The target is the large ribosomal subunit protein eL31 (rpl31e) of Aeropyrum pernix.

Target sequence: MPSEGTWVYVVNLRRVYWGRRTRRAIRAVRMVREFVRRHTKADEVVIDNELNNYIWSRSREKPPARVKIIVSIREEEPEEGGERIRKAVVRLAGRKLRPGRYKG

The site spans a helix bearing N49, E50, N53 and Y54, strands bearing T6, I70, S72, R74, V89 and R91, and nearby loops with D48, R58, R95 and Y102. The binder is an antibody Fv, which the model initially cannot place on the target with confidence.

Starting design: VH: QVQLQQSGPRLVRPSQTLSLTCAISGDSVSSNSAAWSWIRQSPSRGLEWLGRTYYRDDWYNDYAVSVKSRITVNPDTSRNQFTLQLNSVTPEDTALYYCARHDYDSEGYYFDYWGQGTLVTVSS VL: QSALTQPASVSGSPGQSITISCTGTSSDVGGWNYVSWYQQHPDKAPKVLLYEVSNRPSGVSSRFSGSKSGNTASLTISGLQAEDQADYHCSSYTSDSTYVFGGGTKLTVL

Predicted complex (target, then binder):
Amino acid sequence: MPSEGTWVYVVNLRRVYWGRRTRRAIRAVRMVREFVRRHTKADEVVIDNELNNYIWSRSREKPPARVKIIVSIREEEPEEGGERIRKAVVRLAGRKLRPGRYKG
Amino acid sequence: QVQLQQSGPRLVRPSQTLSLTCAISGDSVSSNSAAWSWIRQSPSRGLEWLGRTYYRDDWYNDYAVSVKSRITVNPDTSRNQFTLQLNSVTPEDTALYYCARHDYDSEGYYFDYWGQGTLVTVSS
Amino acid sequence: QSALTQPASVSGSPGQSITISCTGTSSDVGGWNYVSWYQQHPDKAPKVLLYEVSNRPSGVSSRFSGSKSGNTASLTISGLQAEDQADYHCSSYTSDSTYVFGGGTKLTVL
Repeated sequence: MPSEGTWVYVVNLRRVYWGRRTRRAIRAVRMVREFVRRHTKADEVVIDNELNNYIWSRSREKPPARVKIIVSIREEEPEEGGERIRKAVVRLAGRKLRPGRYKG
Repeated sequence: QVQLQQSGPRLVRPSQTLSLTCAISGDSVSSNSAAWSWIRQSPSRGLEWLGRTYYRDDWYNDYAVSVKSRITVNPDTSRNQFTLQLNSVTPEDTALYYCARHDYDSEGYYFDYWGQGTLVTVSS
Repeated sequence: QSALTQPASVSGSPGQSITISCTGTSSDVGGWNYVSWYQQHPDKAPKVLLYEVSNRPSGVSSRFSGSKSGNTASLTISGLQAEDQADYHCSSYTSDSTYVFGGGTKLTVL
């Protein structure tokens, strides 16, 4: 698996509706974070404010059933030194952007 | 076709509040895929993003750290426009002010439409 | 002083290629793939050339290309033409959910 790059995914969030209604949006954000960790092996996942707000856009009980995300992966050395970390930065993807790997 | 129309030049005294308006045609200020930004340009600082407003399930704002304590960006849905309010201006706030759109339903995340600019001079 | 560093000016002759750099930090250019480039002719608003480092919007010439390495993004203009004489600005998304711009680069076509 390449160590750095940009990917577009569609994340299925329907399973959040199986749990408590008042926690659905919280669980949806958590699902996105866990999805990104699994698929990219990121050590650190940063969710952009716009993506977070989109997931909450209707109500905490009615998050979107699917969300398209763009994930940028970079390996960085901490400022204090130590081991390199894989950092994933996650934004809401444009609706016309096709899933897959992107240059840059 | 989206157009952003700004009012003409402003002269503002130090310590006063700068207010600018950007009128939108061809789109809605409450579009759930758009965000509406103010960006200014000066010879000494170049382009500087100031802040944005956008609607999703409610209205949200993000502001640049440098102006966060003094800025407010508000929508006006009845007039399909958005405004910049910058309090306690100094001569350092002299610049050409642009409004701009970012729409994530387009090809990607960039400022695709810009207003014509409003020259603001802060001097006594 | 701008958050991203660009050279103040560059120059080239018609037909040549030139490259403009844009250097930031791990919190912006280095940490995100959301670098954009804008062209600005005198008395005009900026117009996007590239977004997300290397993508061209519809209608932008393939003579414009972009890349990034570490904390530095680059705009390359190949086959330089007289109408390319303009100011060029880079921008990046930041970890604070904000945008920052470079100071701009004046390109002179000789």

Heavy- and light-chain residues carry the prefixes H: and L:, and target residues have none. Numbering runs sequentially along each chain and follows no antibody scheme. Structures and outcomes alike are computed rather than measured, with each effect drawn from a comparison of predicted interfaces.

## Trial 1: Serine in H2, tryptophan in L3

H:D57S with L:S95W leaves computed binding as poor as at the start. The edits remove a negative charge from CDR-H2 and add a large aromatic ring to CDR-L3. Neither version has a reliable pose, so there are no contacts to compare, and the starting sequence remains the working design.

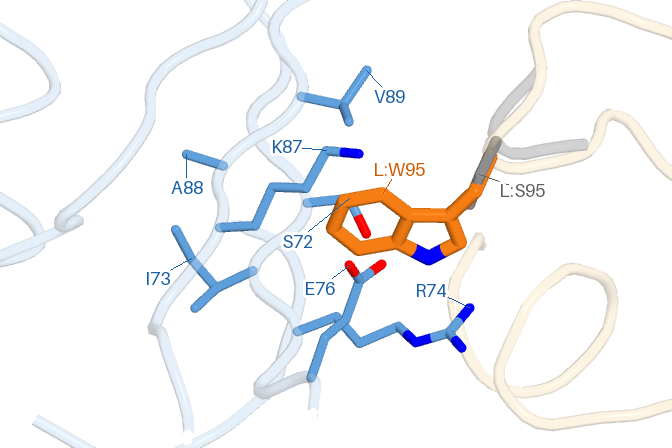
L:S95W near R74, K87 and V89, with the old binder laid onto the new pose, the old side chain gray, the new one orange and target residues blue. Dashes in these pictures mark polar contacts in a single prediction; some don't hold up in repeat predictions, and the text doesn't count them.

## Trial 2: Tryptophan in H3

Pairing H:D57S with H:E107W makes the antibody no more likely to bind, by the model. Two acidic side chains go, and CDR-H3 gains a broad nonpolar surface, but the placement stays uncertain. Neither edit is kept.

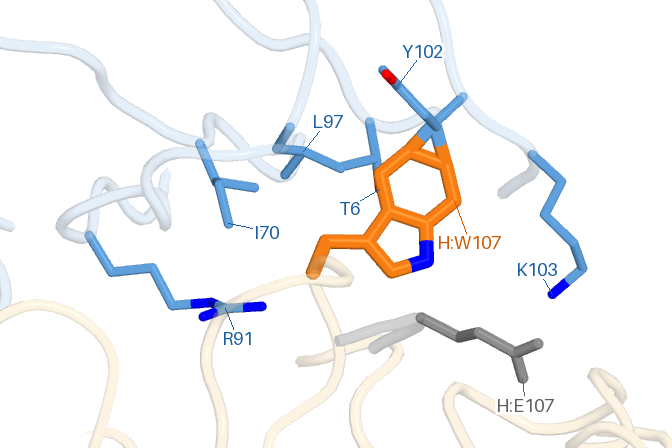
H:E107W near I70, L97 and Y102, with the old binder laid onto the new pose.

## Trial 3: Two heavy-chain serines

With H:D57S and H:G108S, computed binding is again unchanged. Replacing glycine generally restricts a loop's backbone, but no dependable complex emerges in which to judge the effect on CDR-H3. The working design stays as it is.

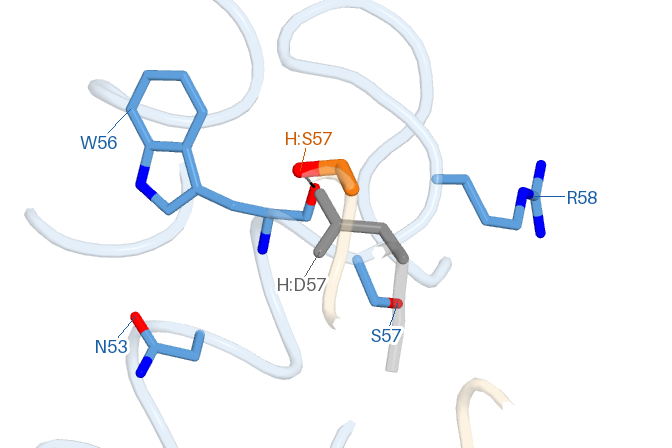
H:D57S beside target residues N53, W56, S57 and R58.

## Trial 4: Edits across three loops

H:D57S, L:G31D, L:Y34F and L:D96S together leave computed binding just as poor, yet this variant becomes the working design. CDR-H2 and CDR-L3 each lose a carboxylate, while CDR-L1 gains one and sheds a hydroxyl. The pose is still unresolved, so all four edits go forward without evidence that any of them helps.

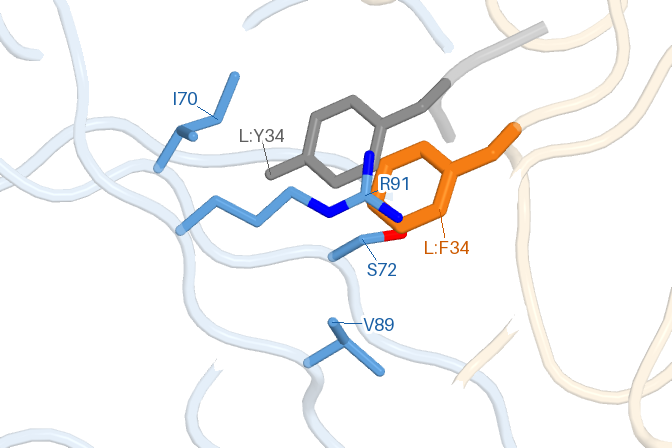
L:Y34F beside I70, S72, V89 and R91.

## Trial 5: Two histidines

H:D58H and L:F34H bring no change in computed binding. Polar imidazole rings replace an acid in CDR-H2 and a nonpolar ring in CDR-L1. Without a trustworthy pose, the result says little about either position, and H:D58 and L:F34 stay.

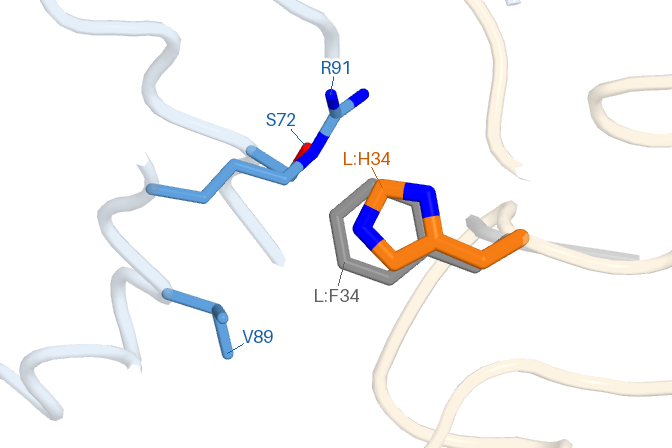
L:F34H beside S72, V89 and R91.

## Trial 6: A larger ring and an acid

By the model, H:Y109W with L:N33D is neither more nor less likely to bind than the working design. A larger ring in CDR-H3 and another acid in CDR-L1 still give no clear docking arrangement. The pair is set aside.

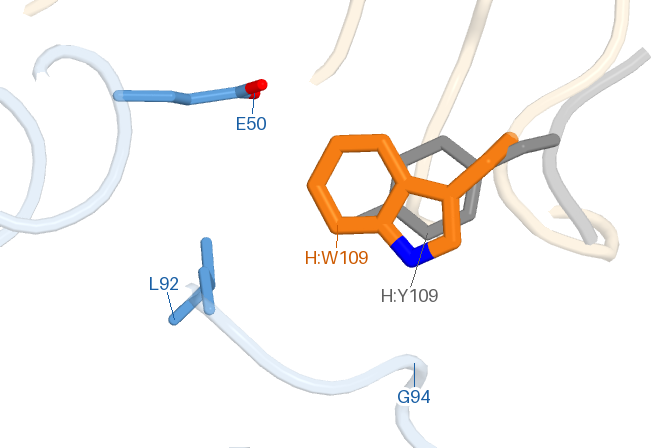
H:Y109W near E50, L92 and G94, with the old binder laid onto the new pose.

## Trial 7: Aspartate in L1, tyrosine in L2

When L:N33D is combined with L:E52Y, computed binding goes up. The complex is now defined well enough to read. L:Y52 lies against I70 and Y102, while L:D33 only grazes S72.

An aromatic ring should suit an isoleucine and a tyrosine better than a glutamate does, since a carboxylate is costly to withdraw from water. That chemistry, and the lack of a gain when L:N33D appears in trial 6, point to L:E52Y as the likelier cause, although it is not tested alone. Both edits enter the working design.

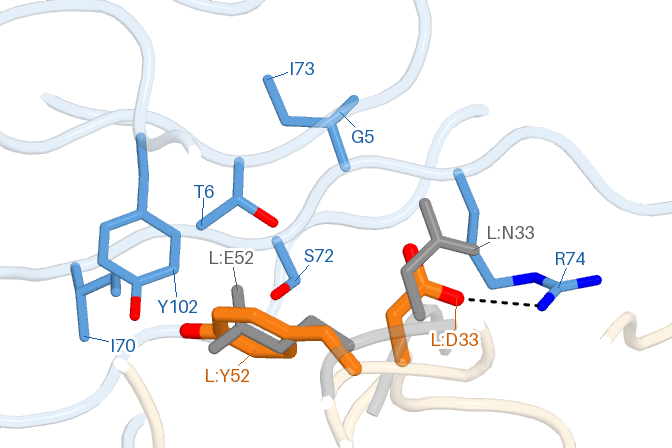
L:E52Y and L:N33D with T6, I70, S72 and Y102.

## Trial 8: Glutamate in H2, phenylalanine in H3

H:S57E and H:E107F send computed binding down. Beforehand, H:S57 rests against the target's S57, and H:E107 makes marginal contact with Y102. Afterwards the model can no longer place the antibody reliably, so contacts cannot show which edit is responsible. Both are dropped.

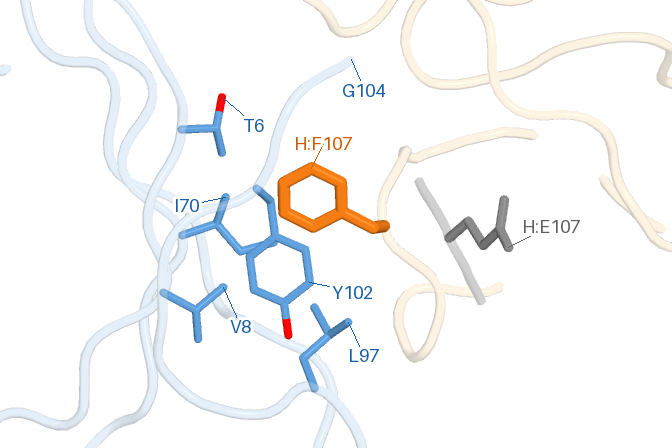
H:E107F beside V8, I70, L97 and Y102.

## Trial 9: Threonine in H3, lysine in L1

H:E107T with L:D33K makes the antibody far more likely to bind, by the model. H:T107 has no persistent target contact, whereas the glutamate brushes Y102. L:K33 lies against T6, replacing the aspartate's slight touch on S72.

More happens away from the edits. L:D31 gains a salt bridge with R91 and no longer sits near the like charge of E76. H:R52 settles against E50 and H:D62 against N49, although L:W32 loses its contact with V89. Removing two acids plausibly lets the loops seat with better charge pairing, but the share of each edit is unknown. Both are carried forward.

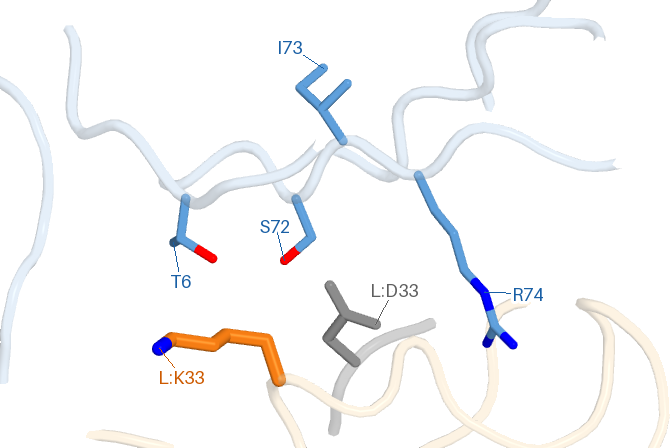
L:D33K beside T6, S72 and R74.

## Trial 10: Three aromatic edits

Computed binding goes down sharply with H:T107F, H:Y109W and L:F34Y. H:F107 reaches T6, I70, L97 and Y102, where threonine has no steady partner. H:W109 still lies against R91 but lacks the tyrosine's hydrogen bond to the L92 backbone. L:Y34 keeps the R91 contact and trades I70 for packing and a hydrogen bond with S72.

The pose also shifts. H:R52 loses its packing and salt bridge with E50, H:R56 moves from Y54 to pack against E50 and L92, and H:N32 meets R95. The lost polar pairings may outweigh the added packing, though no single edit can be blamed. None is kept.

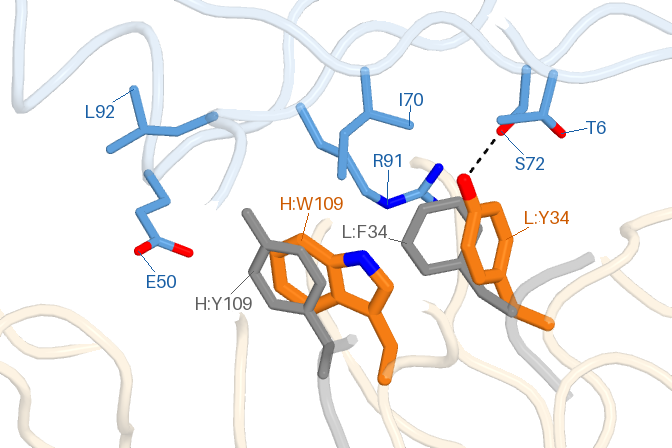
L:F34Y and H:Y109W with I70, S72, R91 and L92.

## Trial 11: Glycine in L1

The single reversion L:G31D leaves the antibody far less likely to bind, by the model. L:D31 sits against S72 and R91 and forms a salt bridge with the arginine. With glycine there, the whole pose becomes uncertain.

This isolates one edit from trial 4 and shows that it matters in the present design, despite arriving with no apparent benefit. The charge pair probably anchors CDR-L1, and glycine may also loosen the loop. L:D31 stays.

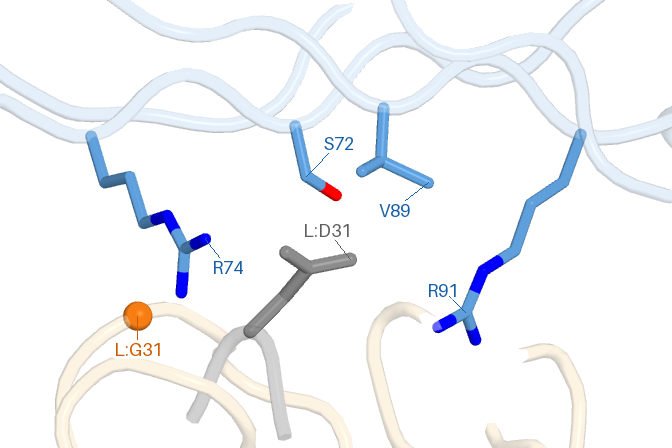
L:D31G beside S72, R74, V89 and R91.

## Trial 12: Tryptophan in L2

L:Y52W lowers computed binding. The tryptophan keeps the tyrosine's contacts with I70 and Y102 and adds L97, but the heavy chain's contacts rearrange. H:R56 loses its salt bridge with E50 and its packing against Y54, and H:Y104 exchanges A93 for Y54. New packing of H:Y54 against N53 and H:H102 against E50 apparently does not compensate.

The larger ring may fit locally at the expense of the fit along the helix. The working design retains L:Y52.

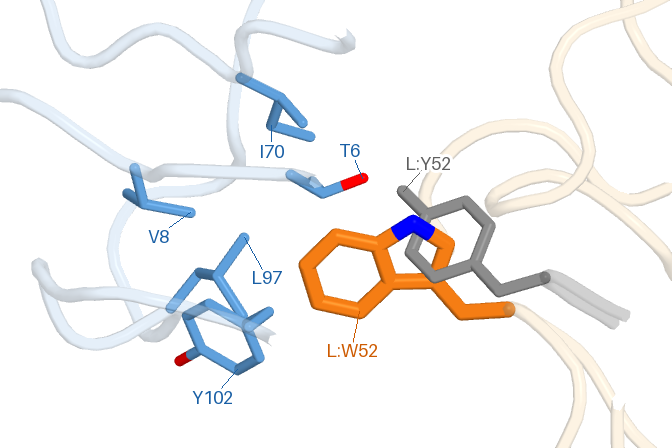
L:Y52W beside I70, L97 and Y102.

## Trial 13: Heavy-chain positions 57 and 107

With H:S57E and H:T107F, computed binding falls steeply. H:E57 touches the target's S57, as the serine does, and H:F107 gains nonpolar contacts with V8, I70, L97 and Y102. Elsewhere, H:N32 and H:Y60 gain hydrogen bonds. However, H:R52 no longer packs against E50, H:H102 loses its hydrogen bond to that residue, and H:D62 stops packing against N49.

As in trial 10, phenylalanine on this nonpolar patch coincides with a disturbed hold on E50, which may explain the decline. Because H:F107 always comes with other edits, its role remains an inference. Neither edit is adopted.

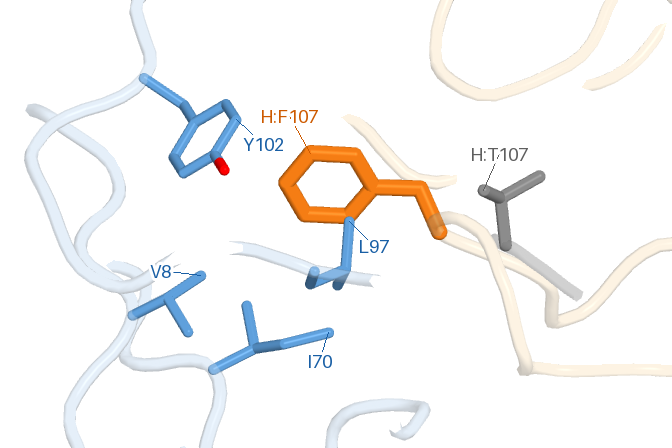
H:T107F beside V8, I70, L97 and Y102.

## Trial 14: Lysine in H3, aspartate in L1

H:R101K with L:K33D makes binding less likely, by the model. Neither H:R101 nor H:K101 contacts the target steadily. L:D33 forms a hydrogen bond with T6 in place of the lysine's packing. Nearby, L:D31 gains contact with R74 but loses its salt bridge with R91. H:S57 gains hydrogen bonds to the target backbone, while H:R56 and H:Y104 lose their packing against Y54 and A93.

Together with trial 9, this suggests that lysine at L:33 supports the pairing of L:D31 with R91 better than a second acid does. An indirect effect of H:R101K cannot be excluded. Both edits are discarded.

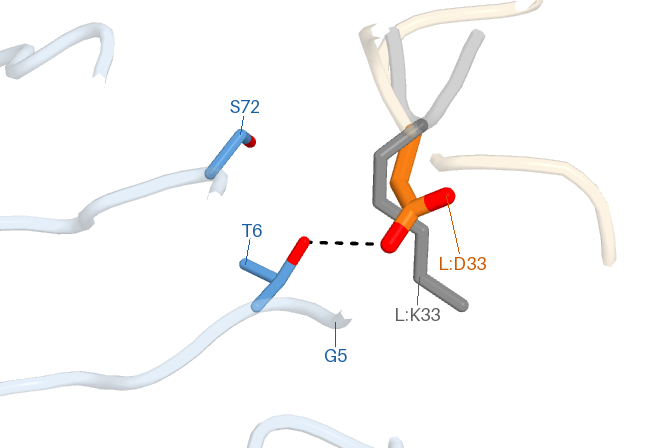
L:K33D beside G5, T6 and S72.

## The resulting design

The best design is the one from trial 9, with computed binding far above that of the start and a moderately confident predicted interface. It carries H:D57S, H:E107T, L:G31D, L:N33K, L:Y34F, L:E52Y and L:D96S.

Final design: VH: QVQLQQSGPRLVRPSQTLSLTCAISGDSVSSNSAAWSWIRQSPSRGLEWLGRTYYRSDWYNDYAVSVKSRITVNPDTSRNQFTLQLNSVTPEDTALYYCARHDYDSTGYYFDYWGQGTLVTVSS VL: QSALTQPASVSGSPGQSITISCTGTSSDVGDWKFVSWYQQHPDKAPKVLLYYVSNRPSGVSSRFSGSKSGNTASLTISGLQAEDQADYHCSSYTSSSTYVFGGGTKLTVL

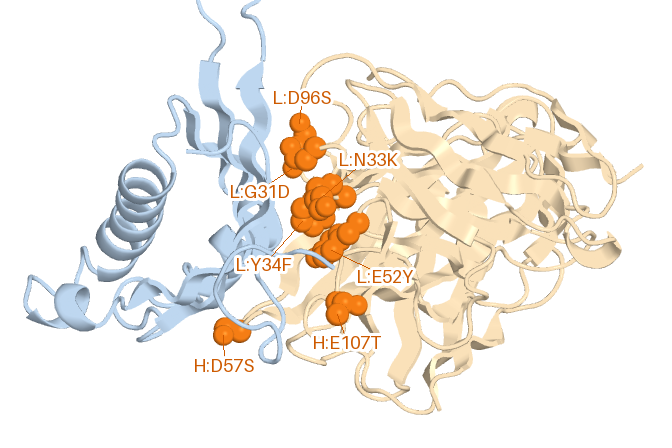
The whole final complex, with the target pale blue, the binder pale orange and side chains that differ from the start as orange spheres.

## What this target wants

On the strands, the predictions favor an aspartate at L:31 to pair with R91 and a tyrosine at L:52 against I70 and Y102. Single edits support both choices. Lysine at L:33, phenylalanine at L:34 and small polar residues at H:57 and H:107 are supported only in combination with other edits. H:Y109 and L:Y93 add further rings around R91.

On the helix, the favored model surrounds E50 with positive charges from H:R52 and H:R56 and a hydrogen bond from H:H102. At the target's loops, H:D58 pairs with R58 and H:D105 with R95. These roles are read from the predicted structure and are not tested singly.

The predictions disfavor glycine at L:31, tryptophan at L:52, and the tested combinations containing phenylalanine at H:107 or glutamate at H:57. Overall, they favor preserving the charge pairs at E50 and R91 over reaching toward L97 with extra aromatic bulk.